# A nanobody interface on phosphoribosyl-AMP cyclohydrolase

The surface that this nanobody covers on phosphoribosyl-AMP cyclohydrolase comprises two helical stretches, a short loop and a neighboring strand. It mixes aliphatic side chains with glutamines and a few charged residues. All structures and binding outcomes described here are computed predictions, with no measurements behind them.

Target sequence: MKRDYFITLEQKSNNSLLALPEVIEQLAFNEQGLIPVITQDANTQSVLMFAWMNKEALAQTIATQRMTYWSRSRQQLWIKGETSGSWQKLLAMSLDCDGDVILCEVEQQGAACHTGRKSCFYLHVDVDSQHVRITDSNEL

Starting nanobody: EVQLVESGGGLVQPGRSLTLSCAASGFTEGFLVEGWYRQAPGKQRELVAAIVADTPIYADSVKGRFTISRDNAKNSIYLQMNSLRPEDTALYYCAARFSLNSDYYWGQGTQVTVSS

A model of the two together, with the target as the first chain:
Amino acid sequence: MKRDYFITLEQKSNNSLLALPEVIEQLAFNEQGLIPVITQDANTQSVLMFAWMNKEALAQTIATQRMTYWSRSRQQLWIKGETSGSWQKLLAMSLDCDGDVILCEVEQQGAACHTGRKSCFYLHVDVDSQHVRITDSNEL
Amino acid sequence: EVQLVESGGGLVQPGRSLTLSCAASGFTEGFLVEGWYRQAPGKQRELVAAIVADTPIYADSVKGRFTISRDNAKNSIYLQMNSLRPEDTALYYCAARFSLNSDYYWGQGTQVTVSS
């Protein structure tokens, strides 16, 4: 089902303002109360990781500016970098046009990936050669 | 000028309750974030509870015991603290901000001491 609320936004003029609490209430959290989050480095524009938030994780992220995710495996909140020091400070937030994905721009301290890489997207697919190359995420 | 004034702190026995209040003034728009932080001696300031775009959140250590609420007519937030424990002893700060990248406004703090 398309989200009827977000369809109504498609015709709104530039600079129209919407109340944040109303928009959050309309977000397309799945049946488990989760929404996907893309985390992007605000300085380099590199995509750092993909994760999930519930409504509490989203609110905590906004309140603290410390990226807080929902760990599906541990079934609990996960504050990025709480033990490792590789924290992510939230600088900006966007919602996709269907209200079913959140884009977060962050200031990343250290490595986003537990492997020590700047980005979790280090498995580079070369379709033409039919290979996957292990890379550092800082490569073009 | 934005001002946050806390009240309601004090000395209380374990298992008892307190209500903290924070009155806000000097603004014309609603806060993005408003809530309570605390700092125990030798520890860093930590979030206790906040309201973020009408969604209340709580630190794990206080869930089920503390309740944050807002009275829009009085521009005030409250922290109801039930089943208090000695580890809840701290200086409690009211805090708020208007936007994601703005500085927080802080109250001067109110002491809560939980001791026999």

Numbering runs sequentially along each chain and follows no antibody scheme. In the starting model, the nanobody's CDR1 and CDR2 rest on target helix residues L20, P21, A59, Q60, I62 and A63. CDR3 extends to the target's loop residue Q65 and strand residues L90 and L91, while framework K63 forms a salt bridge with target E56. Every swap is in the nanobody, and each mutant is built on and compared with the current lead, initially the starting design.

## The helical face and the neighboring strand

The first mutant combines L32->I in CDR1 with V52->L in CDR2. Both original residues touch target I62, and V52 also meets target A59 and A63. The mutant comes out far behind in the prediction, with no reliable bound arrangement. Since both swaps preserve hydrophobicity, shape probably matters at one or both positions.

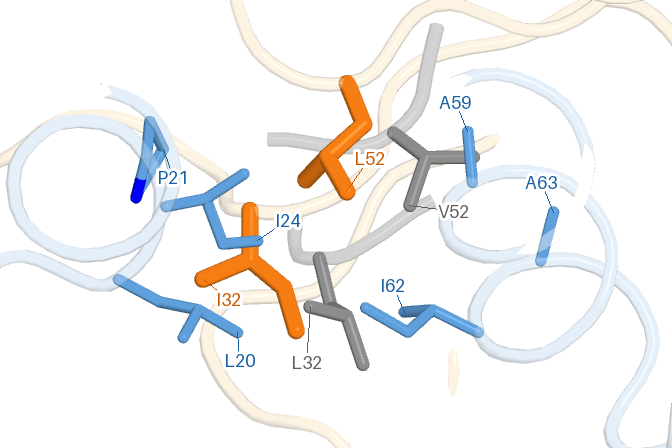
V52->L and L32->I near target L20, P21, A59, I62 and A63, with old side chains gray, new ones orange and target residues blue. Each close-up shows one of several predicted models, with close polar atoms joined by dashes; a bond that most other predictions lack is treated as absent in the text.

The next pairs G30->P in CDR1 with N101->L in CDR3. G30 has no stable target contact, whereas N101 hydrogen-bonds to target Q65 and the backbone of L91. The pair is predicted to strengthen binding, and this mutant becomes the current lead. L101 lies against target Q65, L90 and L91, while P30 makes no lasting contact. Leucine may gain by covering the strand's nonpolar surface, and proline may stiffen CDR1, but their contributions cannot be separated.

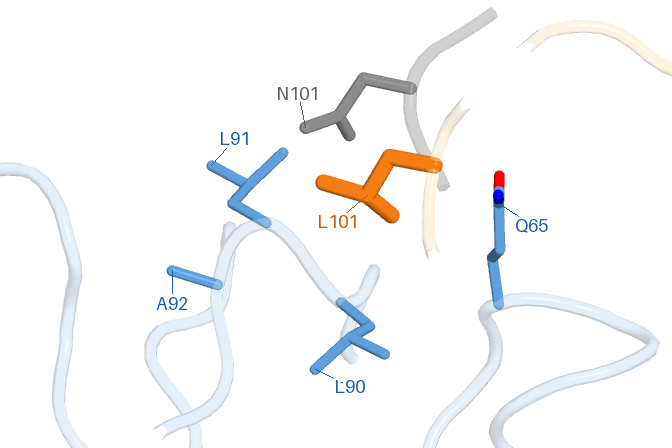
N101->L beside target Q65, L90, L91 and A92.

R97->F and L101->F both alter CDR3, where R97 hydrogen-bonds to the backbone of target I62 and A63, and L101 covers target Q65, L90 and L91. The result is a predicted loss. F101 keeps those partners and adds target A92, but F97 has no steady partner. Phenylalanine cannot donate arginine's hydrogen bonds, a plausible cause, although the ring at 101 may also carry a cost.

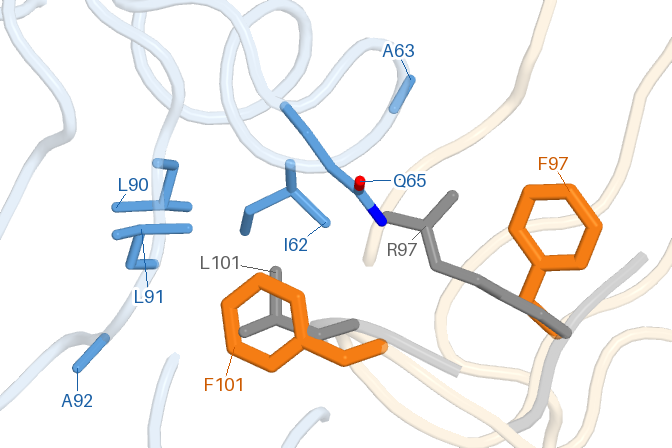
L101->F and R97->F with target I62, A63, Q65 and L90 through A92.

Another CDR3 mutant carries R97->M and L100->E. In the lead, R97 bonds to the target's helix backbone, while L100 sits against target I62, L90 and M93 and bonds to Q65 through its own backbone. Predicted binding weakens sharply, and no dependable complex emerges. Losing a hydrogen-bond donor and placing a carboxylate among nonpolar residues could each contribute.

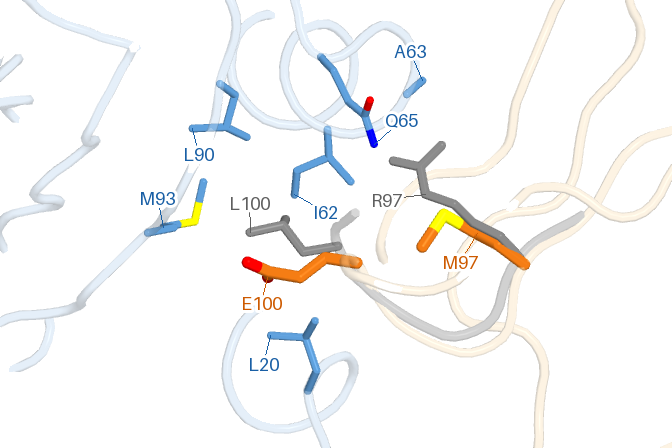
L100->E and R97->M, overlaid on the earlier design's pose, near target I62, A63, Q65, L90 and M93.

## Contacts around target I62

L32->N and A53->G change residues facing the helices: L32 now touches target L20, P21 and I62, and CDR2's A53 touches target P21 and I24. A large predicted loss follows, leaving no trustworthy model of the contacts. An amide probably suits this nonpolar patch poorly, though the missing methyl group at 53 may matter too.

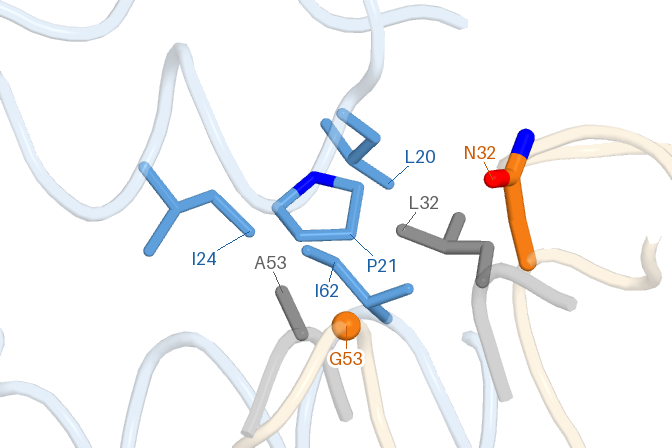
L32->N and A53->G beside target L20, P21, I24 and I62.

I57->M replaces a CDR2 residue lying along target E56, A59 and Q60, and the accompanying L100->F replaces the leucine against target I62, L90 and M93. This mutant falls far behind in the prediction and cannot be placed with confidence. The ring may be too bulky between helix and strand, or flexible methionine may fit the helix less well than isoleucine.

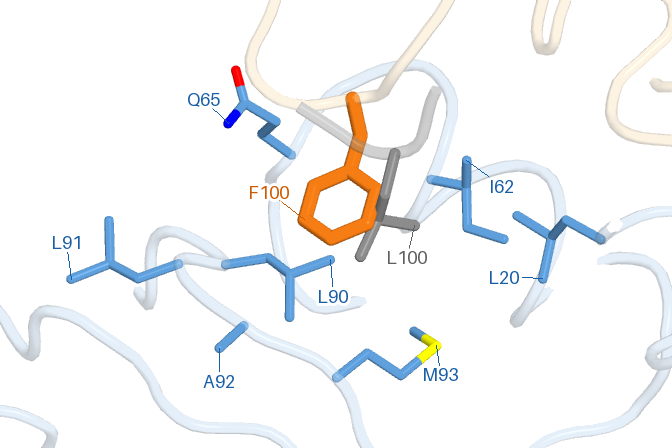
L100->F among target L20, I62, Q65 and L90 through M93.

In the mutant with V52->P and L100->K, the original valine contacts target A59 and I62, and the leucine contacts target I62, L90 and M93. The swaps are predicted to weaken binding greatly, and the binding geometry is uncertain. Proline could distort CDR2, while lysine would bring a charge into a nonpolar site.

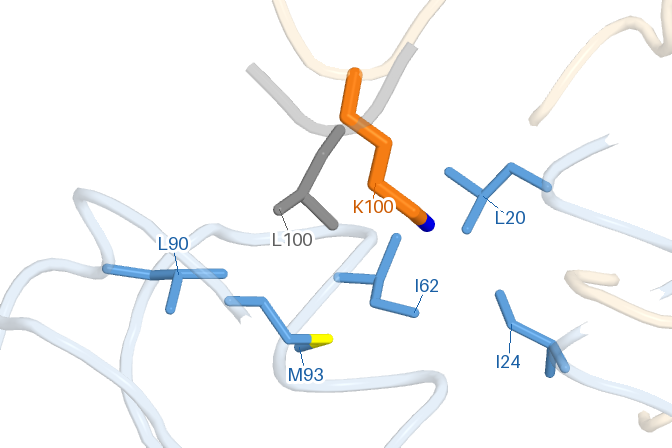
L100->K, superimposed on the earlier design's pose, with target L20, I24, I62, L90 and M93.

I57->Q comes with R97->Y. The isoleucine rests on target E56, A59 and Q60, and the arginine bonds to the backbone of target I62 and A63. The predicted loss is again large, with no convincing docked structure. Glutamine offers less hydrophobic surface, and tyrosine is unlikely to reproduce arginine's bonding geometry, so either could be responsible.

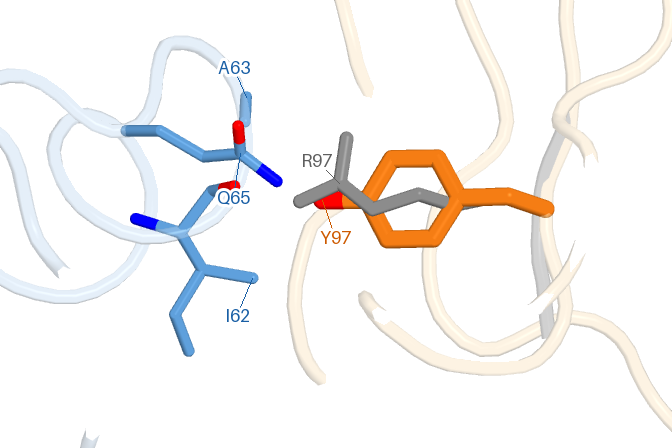
R97->Y, laid onto the earlier design's pose, near target I62, A63 and Q65.

## CDR2 and its neighbors along the helices

The single swap D54->S changes a CDR2 aspartate that lies close to the like-charged target E25. It comes out ahead in the prediction and joins P30 and L101 in the current lead. S54 hydrogen-bonds to E25 through both side chain and backbone, and nanobody A53 shifts from target I24 to E25. The gain likely comes from exchanging charge repulsion for hydrogen bonding.

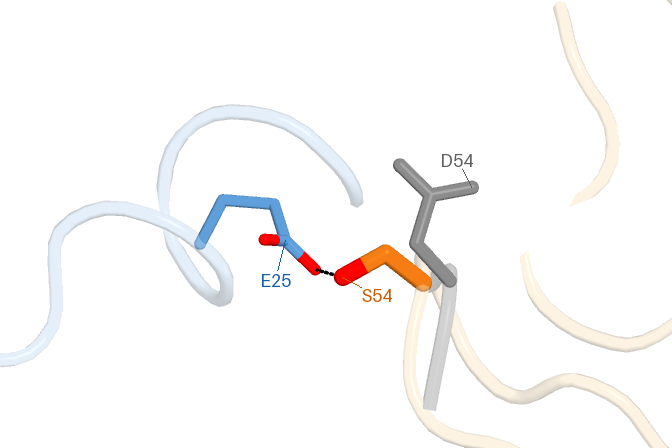
D54->S beside target E25.

T55->I is next combined with L101->N. In CDR2, T55 touches target K55 and A59, while L101 touches target Q65 and L91. The prediction puts this mutant far behind. I55 contacts target I24 and A59, N101 hydrogen-bonds to target Q65 without covering L91, and nanobody L32 loses target L20 and P21. This fits the earlier suggestion that leucine suits position 101, without isolating it.

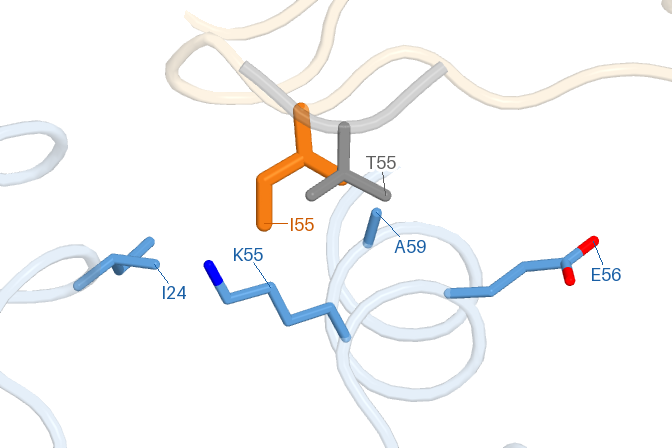
T55->I with target I24, K55, E56 and A59.

V52->W alone alters the valine seated on target A59, I62 and A63. It produces a large predicted loss, and no reliable pose is found. The small alanines probably let the helix approach closely, leaving too little room for an indole ring.

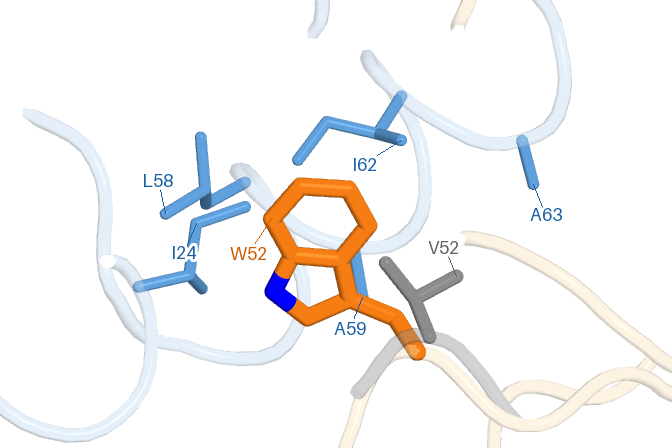
V52->W, overlaid on the earlier design's pose, with target I24, L58, A59, I62 and A63.

L32->D, also made alone, replaces the leucine spanning target L20, P21 and I62. Binding is predicted to be much weaker, and the model gives no credible interface. These target side chains offer a carboxylate no compensation for leaving water, which suggests that position 32 needs a hydrophobic residue.

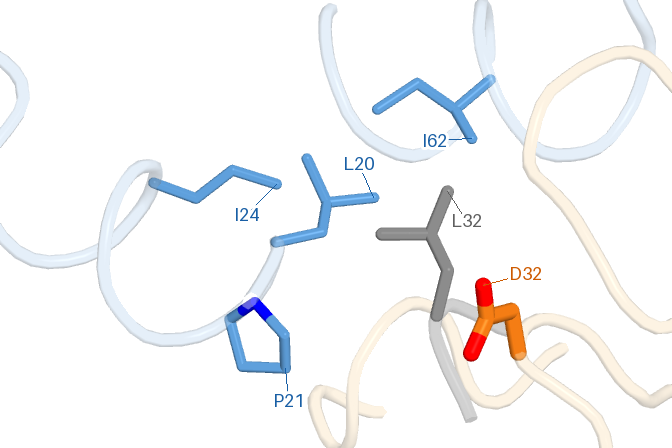
L32->D near target L20, P21, I24 and I62.

T55->I now appears by itself, replacing the threonine against target K55 and A59. It comes out behind in the prediction. I55 keeps both partners, but nanobody S54 loses its hydrogen bonds to target E25, and A53 loses its contact there too. The larger side chain seems to displace the adjoining turn. The loss is smaller than with L101->N included, implying that asparagine at 101 carries its own penalty.

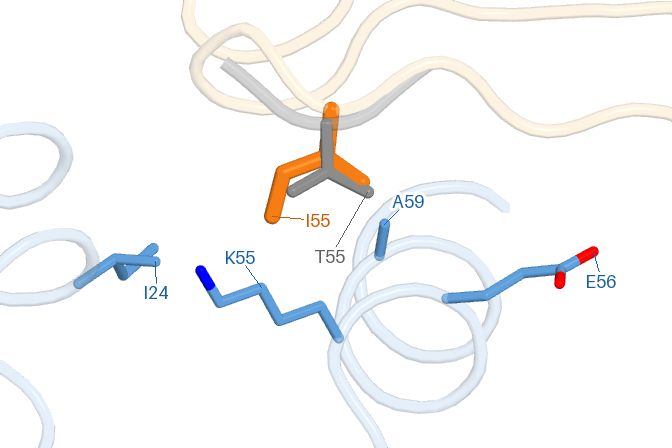
T55->I shown against target I24, K55, E56 and A59.

## CDR3 and the interface rim

I57->F and Y104->W change the isoleucine on target A59 and Q60 and a CDR3 tyrosine that hydrogen-bonds to the backbone of target A63. Together they bring a large predicted loss. F57 spreads onto target E56, A63 and T64 as well, W104 only grazes A63, and nanobody L100 loses target M93. The added bulk may shift the nanobody, so a wider footprint need not mean a better fit.

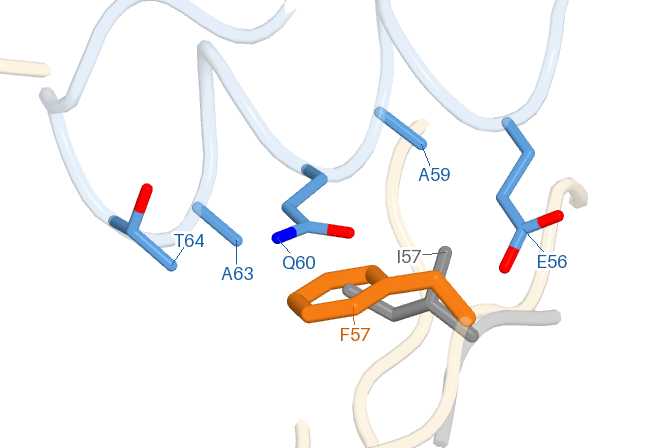
I57->F along target E56, A59, Q60, A63 and T64.

A53->G is paired this time with Y104->N. The alanine touches target P21 and E25, and the tyrosine bonds to the backbone of target A63. Predicted binding is essentially unchanged, and the current lead stays. G53 just brushes E25, and N104 has no persistent contact. Unless the swaps offset each other, neither original side chain is essential, which points toward L32->N as the main liability in the earlier pairing with A53->G.

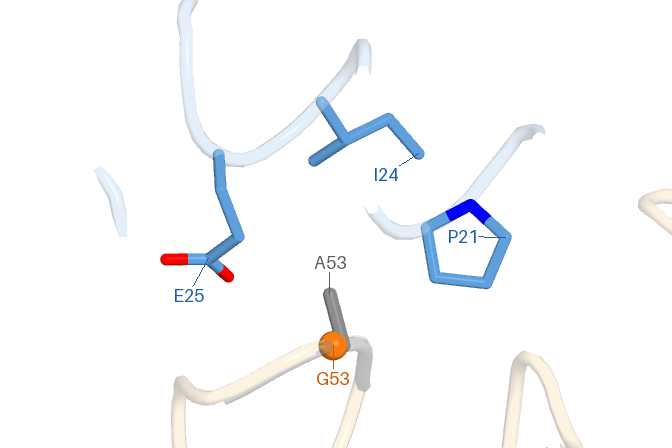
A53->G near target P21, I24 and E25.

S99->G and Y104->L both lie in CDR3, where the serine only skims target L20 and the tyrosine bonds to the backbone of target A63. The mutant shows a predicted gain and becomes the current lead. G99 still only skims L20, L104 has no steady target partner, and nanobody A53 regains target I24. These contacts do little to explain the gain, which may reflect loop conformation and cannot be assigned to either swap.

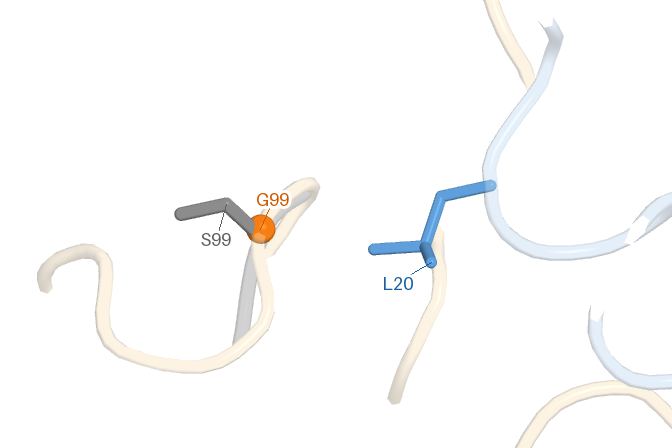
S99->G beside target L20.

Y58->F accompanies L100->K. The CDR2 tyrosine makes no regular target contact, while the leucine bridges target I62, L90 and M93. This mutant is predicted to bind far more weakly. Neither new residue holds a target contact, and nanobody A53 and L101 lose target E25 and L91, respectively. Lysine is the likelier cause, since it removes a hydrophobic bridge, though it is not tested alone.

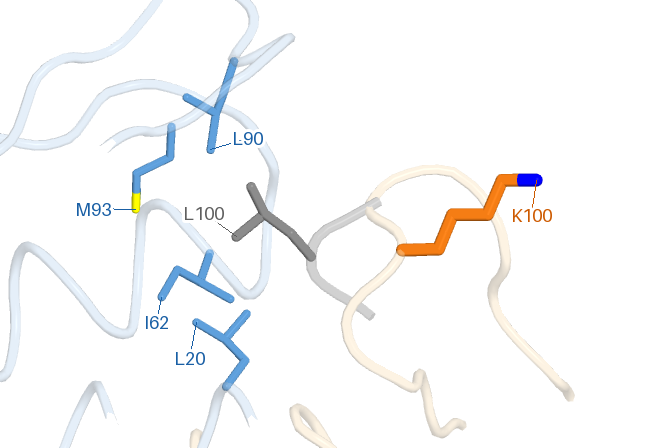
L100->K with target L20, I62, L90 and M93.

## The interface as a whole

The best design of the series carries G30->P, D54->S, S99->G, N101->L and Y104->L. It comes out far ahead of the starting design in the prediction, with a confidently modelled interface.

Final nanobody: EVQLVESGGGLVQPGRSLTLSCAASGFTEPFLVEGWYRQAPGKQRELVAAIVASTPIYADSVKGRFTISRDNAKNSIYLQMNSLRPEDTALYYCAARFGLLSDLYWGQGTQVTVSS

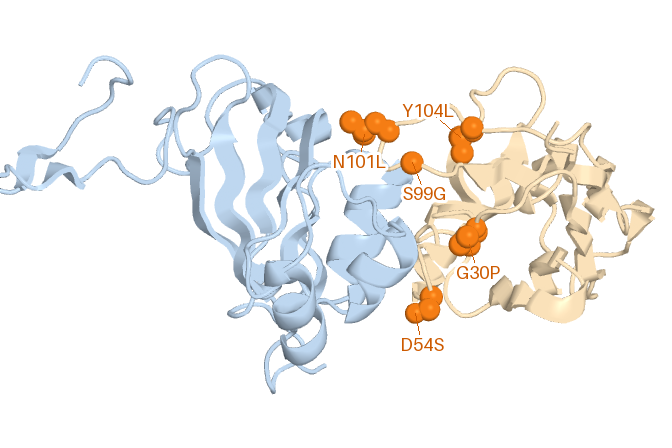
The final complex, with the target pale blue, the nanobody pale orange and side chains that differ from the start as orange spheres.

The predictions favor a binder that surrounds target I62 with moderately sized aliphatic side chains: L32 toward target L20 and P21, V52 against target A59 and A63, and L100 across to target L90 and M93. Nanobody L101 extends this cover to target Q65 and L91, and I57 to target A59 and Q60. Around that core, the favored design has a small, neutral hydrogen-bond donor at 54 facing target E25, a compact threonine at 55, R97 bonded to the target's helix backbone and K63 paired with target E56. Nanobody positions 53 and 104 appear more tolerant.

The clearest things to avoid are an acidic residue at 32 or 54, a bulky ring at 52 and isoleucine at 55. Paired swaps also argue, less directly, against charge or an aromatic ring at 100, asparagine at 101 and replacing I57 or R97. Even hydrophobic replacements in the core accompany predicted losses, so this surface appears to select for side-chain shape as well as chemistry.